Side-chain swaps in a nanobody against a sulfur carrier protein

The target is the sulfur carrier subunit of molybdopterin synthase, from the bacterial candidate phyla; the sequence used may be just one domain of the protein.

Target sequence: MNVNVYIPTPFRRATNNKDVVSLDAPDVRGLLDGLEARFEGLRGLVRNEQGEVHHHVNIYVNSEAIESLAGLATSLKDGDEVSIIPALAGGGPALAGGGTPSTRN

Starting nanobody: QVQLVESGGGLVQAGGSLRLSCGASGTDFYIFYMGWYRQASGKQRELVASIDDEGGTNYADSVKGRFTISRDNAKNTVYLQMNSLKPEDTAVYYCKALVLEGRRATFYWGQGTQVTVSS

The site initially takes in the target's strand residues Tyr6, Tyr60, Glu81 and Ile85, Thr9 in a helix, and Asp19, Ser63 and Glu64 in loops. Numbering runs sequentially along each chain rather than by an antibody scheme, and every swap is in the binder. All structures and effects here come from comparing computed models, and none is measured.

1. Would lysine in place of Leu100 and valine in place of Ala105 give a better binder than the start? Yes, a better one is predicted, and it becomes the running best. In CDR3, Leu100 only grazes target Ile85, whereas lysine's longer chain lies against Arg104 and Asn105 in the target's C-terminal tail. Valine keeps alanine's contacts with target Tyr60 and Ser63. The binder shifts, loosening some strand contacts while its Phe29 and Tyr30 engage the tail. That new grip may explain the gain, though neither swap can be credited alone.

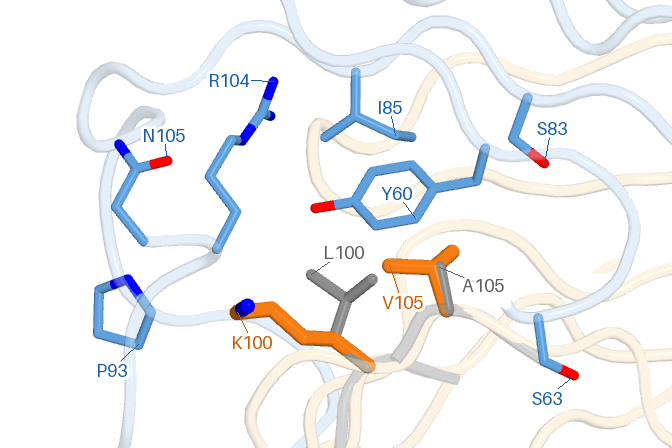
Lysine in place of Leu100 and valine in place of Ala105 near target Tyr60, Ser63, Arg104 and Asn105, with old side chains gray, new ones orange and target residues blue. Each close-up shows one of several predicted models, with close polar atoms joined by dashes; only those that persist from model to model count as bonds in the text.

2. Do glutamate in place of Asp53 and tyrosine in place of Glu54 strengthen the hold? No, predicted binding stays roughly level, and the running best stands. Both original CDR2 acids form salt bridges with target Arg104, while their replacements merely brush Thr9, Ala94 and Leu95. The contacts do not explain why this costs so little.

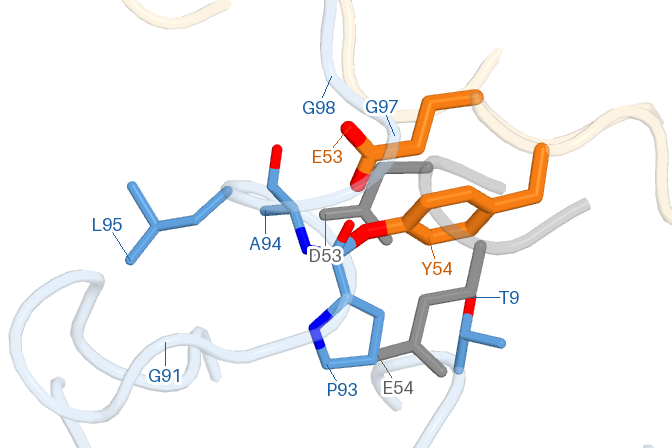
Glutamate in place of Asp53 and tyrosine in place of Glu54 near target Thr9, Ala94 and Leu95.

3. Suppose someone claims that aspartate in place of Phe29 and valine in place of Tyr33 beat the running best. Do you agree? Disagree; the prediction is far worse, with no reliable docking. In CDR1, Phe29 rests on target Ala96 and Gly97, and Tyr33 on Tyr6 and Asp19. A small acid and a short branched chain probably cannot replace those broad rings.

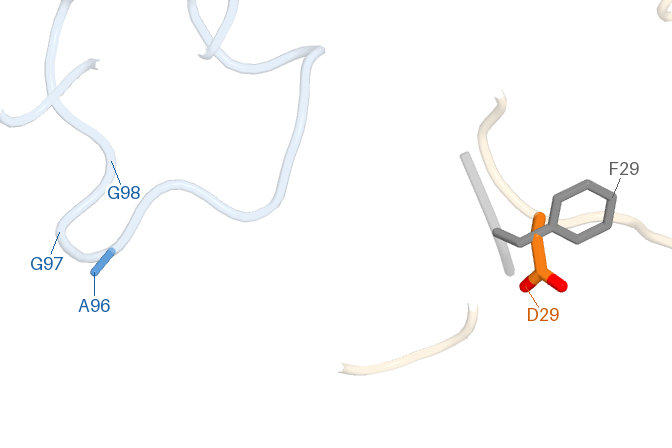
Aspartate in place of Phe29 near target Ala96 and Gly97.

4. What comes of tryptophan in place of Ile31 and phenylalanine in place of Leu98? A large reduction in predicted binding, and the binder's position becomes uncertain. Ile31 in CDR1 nestles against target Leu95, their backbones hydrogen bonded, while Leu98 in CDR3 meets Tyr6 and Ser83. Both replacements are hydrophobic, so shape or bulk is the likelier problem.

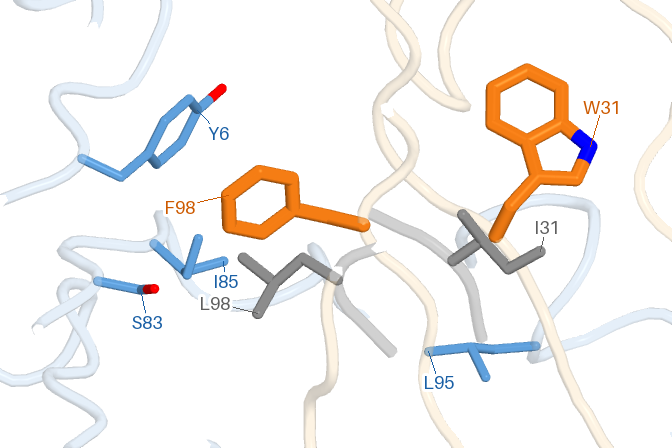
Tryptophan in place of Ile31 and phenylalanine in place of Leu98 near target Tyr6, Ser83 and Leu95.

5. Is the variant with tyrosine in place of Phe29 and valine in place of Ser50 stronger? No, it is predicted to be far weaker, with no dependable pose. Tyrosine adds only a hydroxyl to the ring beside target Ala96, but valine removes the CDR2 hydroxyl that hydrogen bonds to target Asp19. Either could be responsible.

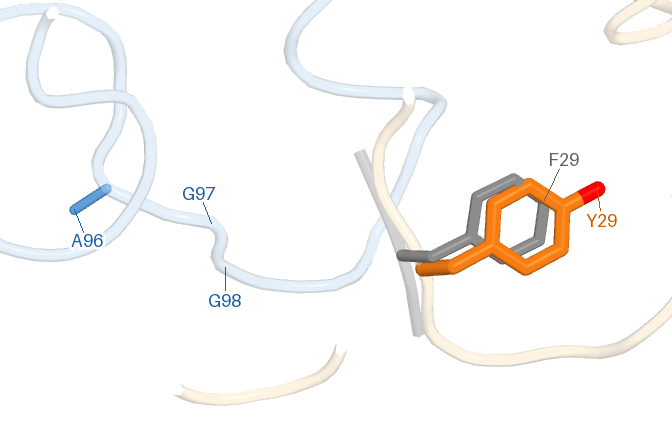
Tyrosine in place of Phe29 near target Ala96, Gly97 and Gly98.

6. Would asparagine in place of Phe29 and aspartate in place of Phe32 make a better binder? No, the modelled binder is much worse and cannot be placed confidently. Phe32 in CDR1 lies between target Ile85 and Arg104. An acid might pair with that arginine, but these small polar residues presumably give up too much nonpolar surface.

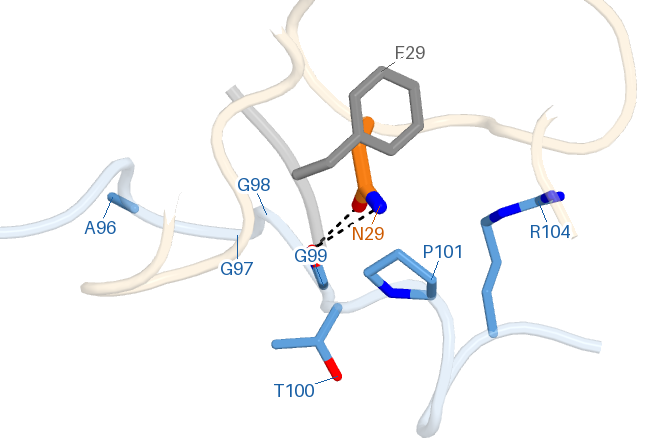
Asparagine in place of Phe29 near target Ala96, Gly97 and Arg104.

7. Do tryptophan in place of Tyr33 and glutamate in place of Asp53 tighten binding? Yes, predicted binding strengthens greatly, making this the running best. Tryptophan keeps tyrosine's contacts with target Tyr6 and Asp19, reaches Val20 and hydrogen bonds to Asp19, as suits a larger ring bearing an NH. Glutamate retains the salt bridge to target Arg104 and also rests against it. The same glutamate brings no gain in round 2, which hints at tryptophan, but its different partner there leaves the credit unsettled.

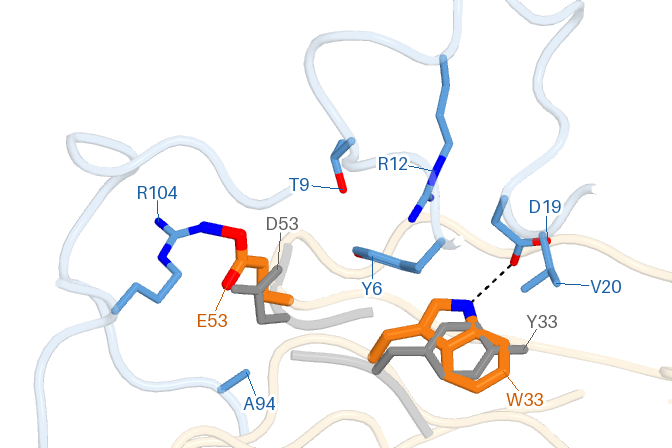
Tryptophan in place of Tyr33 and glutamate in place of Asp53 near target Tyr6, Asp19, Val20 and Arg104.

8. Would you agree that leucine in place of Phe29 and asparagine in place of Asp52 improve on the running best? You should not; computed binding is far worse. Asp52 in CDR2 hydrogen bonds to target Thr9 and pairs with Arg12, both of which neutral asparagine only skims. Leucine finds no lasting contact, the binder shifts, and its Asp28 and Ile31 lose backbone bonds to the tail. Being hydrophobic may not be enough at position 29.

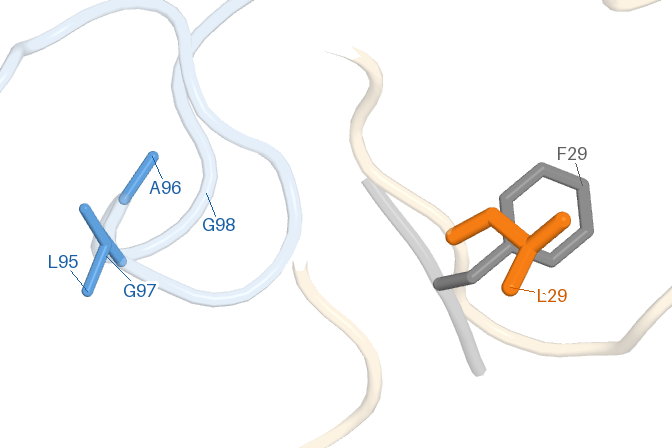
Leucine in place of Phe29 near target Leu95, Ala96 and Gly97.

9. How does binding respond to glutamine in place of Phe32 and tyrosine in place of Leu98? The prediction drops sharply, leaving no trustworthy pose. Glutamine offers target Ile85 a polar amide instead of a ring, and tyrosine may fit poorly where leucine meets target Tyr6 and Ser83.

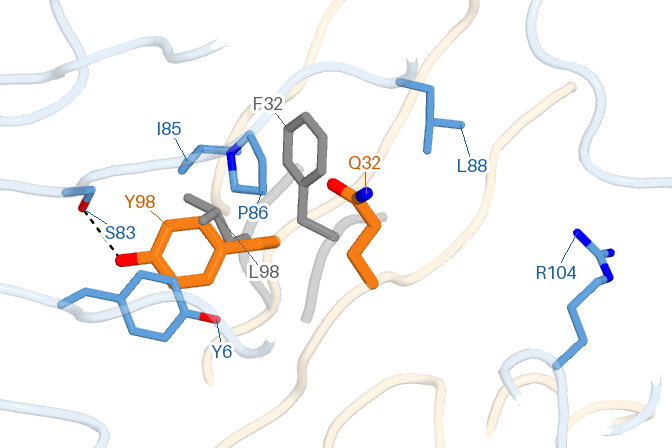
Glutamine in place of Phe32 and tyrosine in place of Leu98 near target Tyr6, Ser83, Ile85 and Arg104.

10. Is the binder stronger with aspartate in place of Asn58 and serine in place of Leu98? No, it is expected to be much weaker, and its placement is unresolved. Asn58 in CDR2 hydrogen bonds to the side chain and backbone of target Asn17. Aspartate cannot donate such bonds and brings negative charge near target Asp19, while serine probably leaves a gap beside Tyr6.

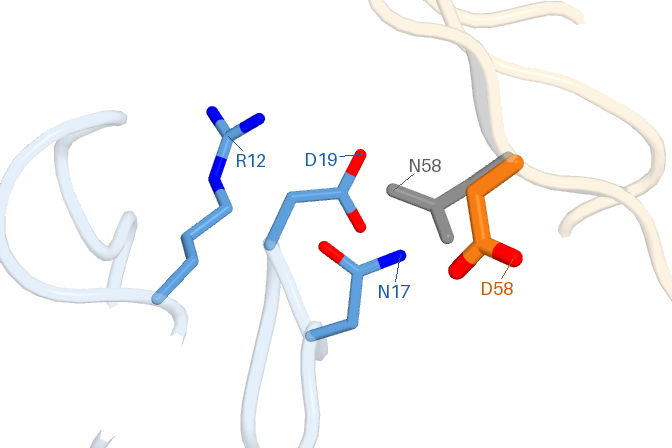
Aspartate in place of Asn58 near target Arg12, Asn17 and Asp19, with the variant laid onto the earlier design's pose.

11. Would ordering glutamine in place of Asp52 and lysine in place of Phe107 get you a better binder? No, a far worse one is predicted. Glutamine hydrogen bonds to target Arg12 and the Ile7 backbone but lacks the salt bridge. Lysine in CDR3 pairs with target Glu81, giving up phenylalanine's contact with Tyr6. The binder moves, and its Asp28 and Phe29 release target Gly97; the new polar contacts apparently cannot compensate.

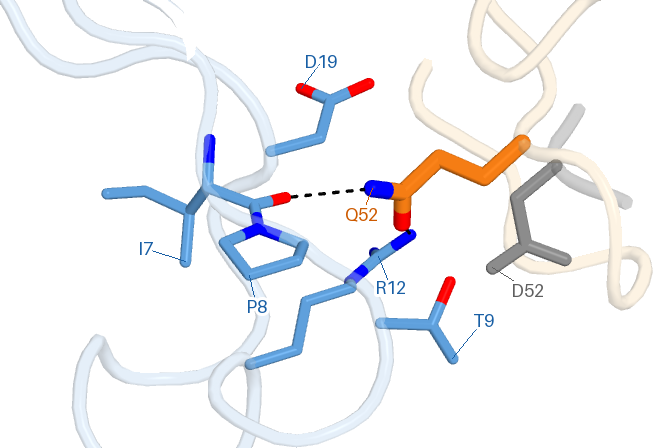
Glutamine in place of Asp52 near target Ile7, Thr9, Arg12 and Asp19.

12. Do histidine in place of Phe29 and proline in place of Asn58 strengthen the grip? No, modelled binding gets weaker. Histidine's smaller, more polar ring keeps no steady hold on the target, and proline cannot make asparagine's bonds to target Asn17. As in round 8, binder Asp28 and Ile31 lose their tail bonds, suggesting that Phe29 supports its neighbors.

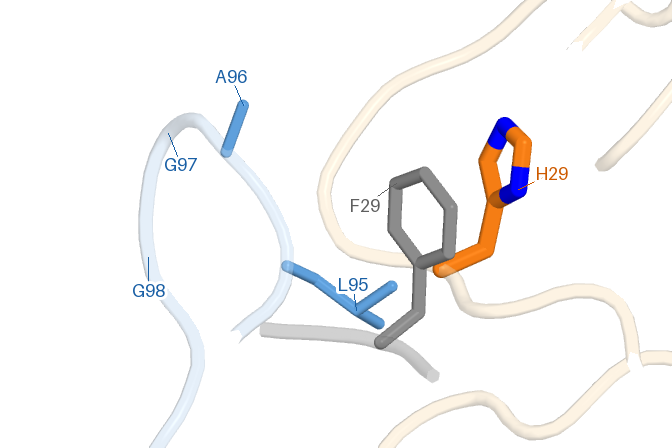
Histidine in place of Phe29 near target Leu95, Ala96 and Gly97.

13. A colleague says glycine in place of Asp52 and isoleucine in place of Leu98 will bind better. Do you agree? Disagree; predicted binding is much worse, with no convincing docking. Glycine has no side chain to offer target Thr9 or Arg12. Isoleucine matches leucine's size but branches earlier, which may alter the fit against target Tyr6, though its own effect is unknown.

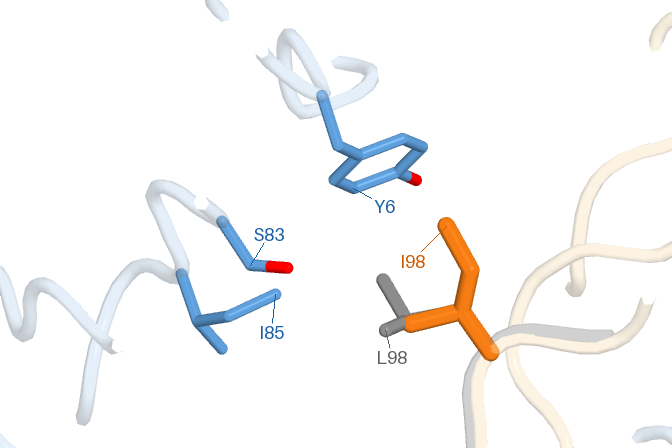
Isoleucine in place of Leu98 near target Tyr6, Ser83 and Ile85, with the variant laid onto the earlier design's pose.

14. What is the outcome of leucine in place of Asp28 and serine in place of Phe32? A steep fall in predicted binding, without a settled pose. Asp28 in CDR1 hydrogen bonds to the backbone at target Gly97 and Thr100. Leucine's side chain cannot accept a hydrogen bond, and serine seems too small to span target Ile85 and Arg104.

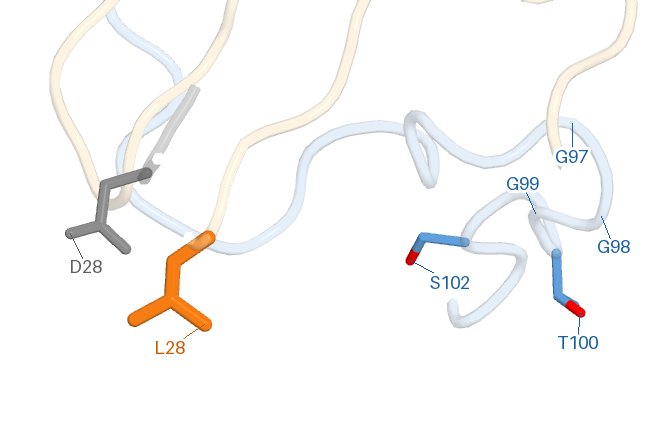
Leucine in place of Asp28 near target Gly97 and Thr100.

15. Does the variant with glutamate in place of Asp52 and aspartate in place of Phe107 bind more strongly? No, it is computed to be far weaker, with its position in doubt. Glutamate keeps the charge but may overreach target Thr9 and Arg12. Aspartate removes the ring against target Tyr6 and could be repelled by Glu81.

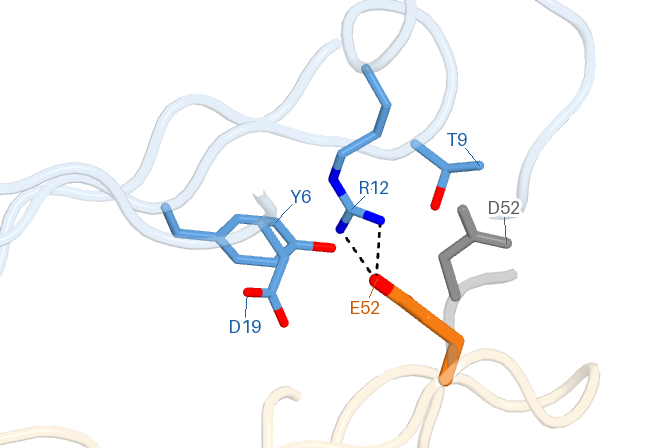
Glutamate in place of Asp52 near target Thr9, Arg12 and Asp19.

16. Would serine in place of Tyr30 and isoleucine in place of Lys100 yield a better binder? No, the prediction is much worse. Tyr30 in CDR1 lies against target Ser102 and Arg104, and Lys100 along Thr103 to Asn105. In a shifted pose, serine just grazes target Leu95, isoleucine settles on Pro93 and Leu95, and the backbone bonds to Gly97 vanish. Shorter side chains seem unable to hold the tail's tip.

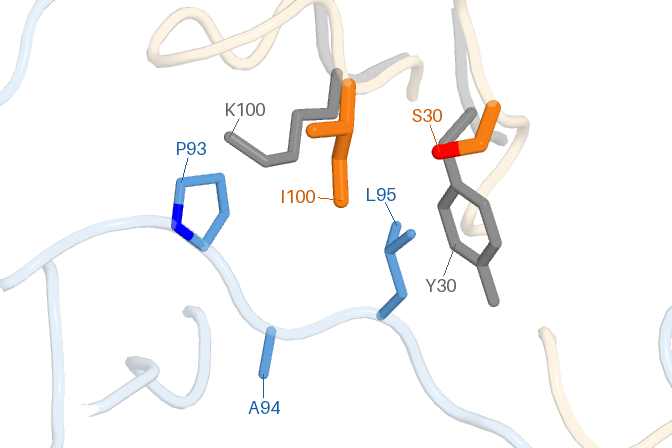
Serine in place of Tyr30 and isoleucine in place of Lys100 near target Pro93, Ala94 and Leu95, with the old binder laid onto the new pose.

17. Do isoleucine in place of Tyr30 and glutamine in place of Arg103 firm up binding? No, it is predicted to weaken. CDR3 position 103 hardly reaches target Tyr60 with either residue. Isoleucine gives up tyrosine's contacts, and binder Phe32 and Lys100 also let go of target Arg104. Losing the ring beside that arginine is the likelier cause.

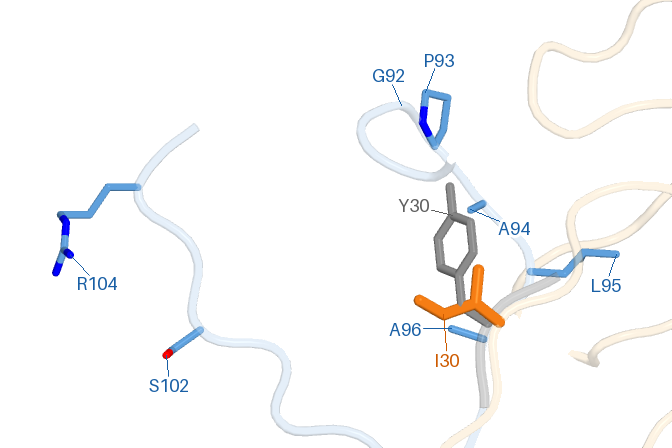
Isoleucine in place of Tyr30 near target Leu95, Ser102 and Arg104.

18. Do you agree that serine in place of Asp28 and glutamate in place of Asn58 outdo the running best? Disagree; expected binding is far worse. Serine makes no steady contact, and glutamate only brushes target Asn17 and Asp19. Binder Phe29, Phe32 and Lys100 lose tail contacts too, so Asp28 may help hold the tail in position.

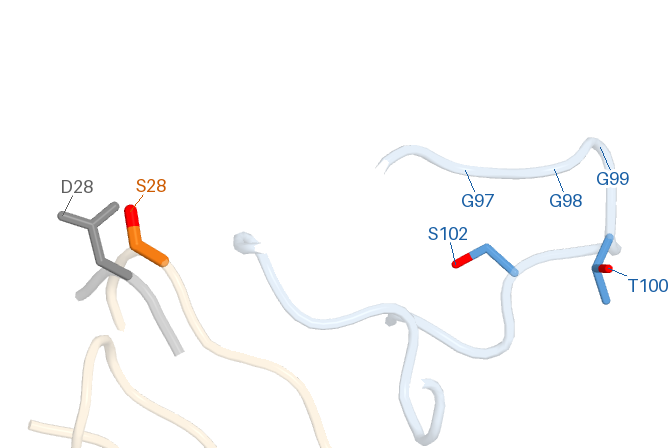
Serine in place of Asp28 near target Gly97 and Thr100.

The best design overall comes from round 7 and carries Trp33, Glu53, Lys100 and Val105. It is predicted to bind far better than the start, with a confidently modelled interface.

Final nanobody: QVQLVESGGGLVQAGGSLRLSCGASGTDFYIFWMGWYRQASGKQRELVASIDEEGGTNYADSVKGRFTISRDNAKNTVYLQMNSLKPEDTAVYYCKALVKEGRRVTFYWGQGTQVTVSS

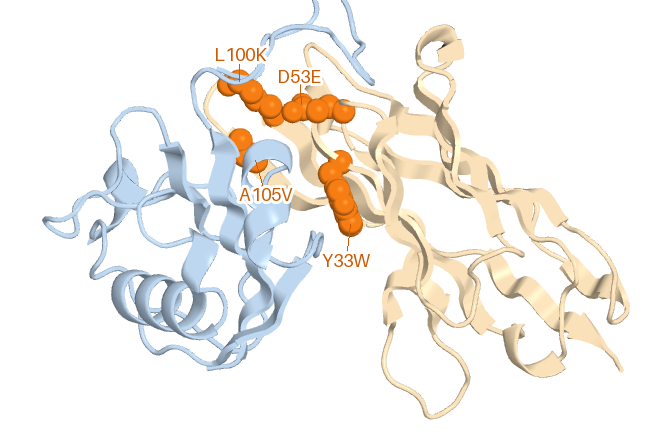
The final complex, with the target pale blue, the binder pale orange and side chains that differ from the start as orange spheres.

The predictions favor a binder that holds both the target's folded body and its tail, although swaps made in pairs leave each position's role an inference. On the body, they favor a large, hydrogen-bonding ring at binder position 33 for target Tyr6, Asp19 and Val20, with Leu98 and Phe107 also against Tyr6. Binder Asp52 supplies a short acid for target Arg12 and Thr9, Ser50 a hydroxyl for Asp19, and Asn58 an amide for Asn17, while Val105 sits against Tyr60.

For the tail, they favor binder Asp28, Phe29 and Ile31 along target Leu95 to Thr100. Target Arg104 is best surrounded by the rings of binder Tyr30 and Phe32, the acid of Glu53 and the long chain of Lys100. The predictions weigh against trading these rings for small or polar residues, altering Phe29, Asp52 or Leu98 even conservatively, and placing an acid at binder position 58 or 107, near the target's own Asp19 and Glu81.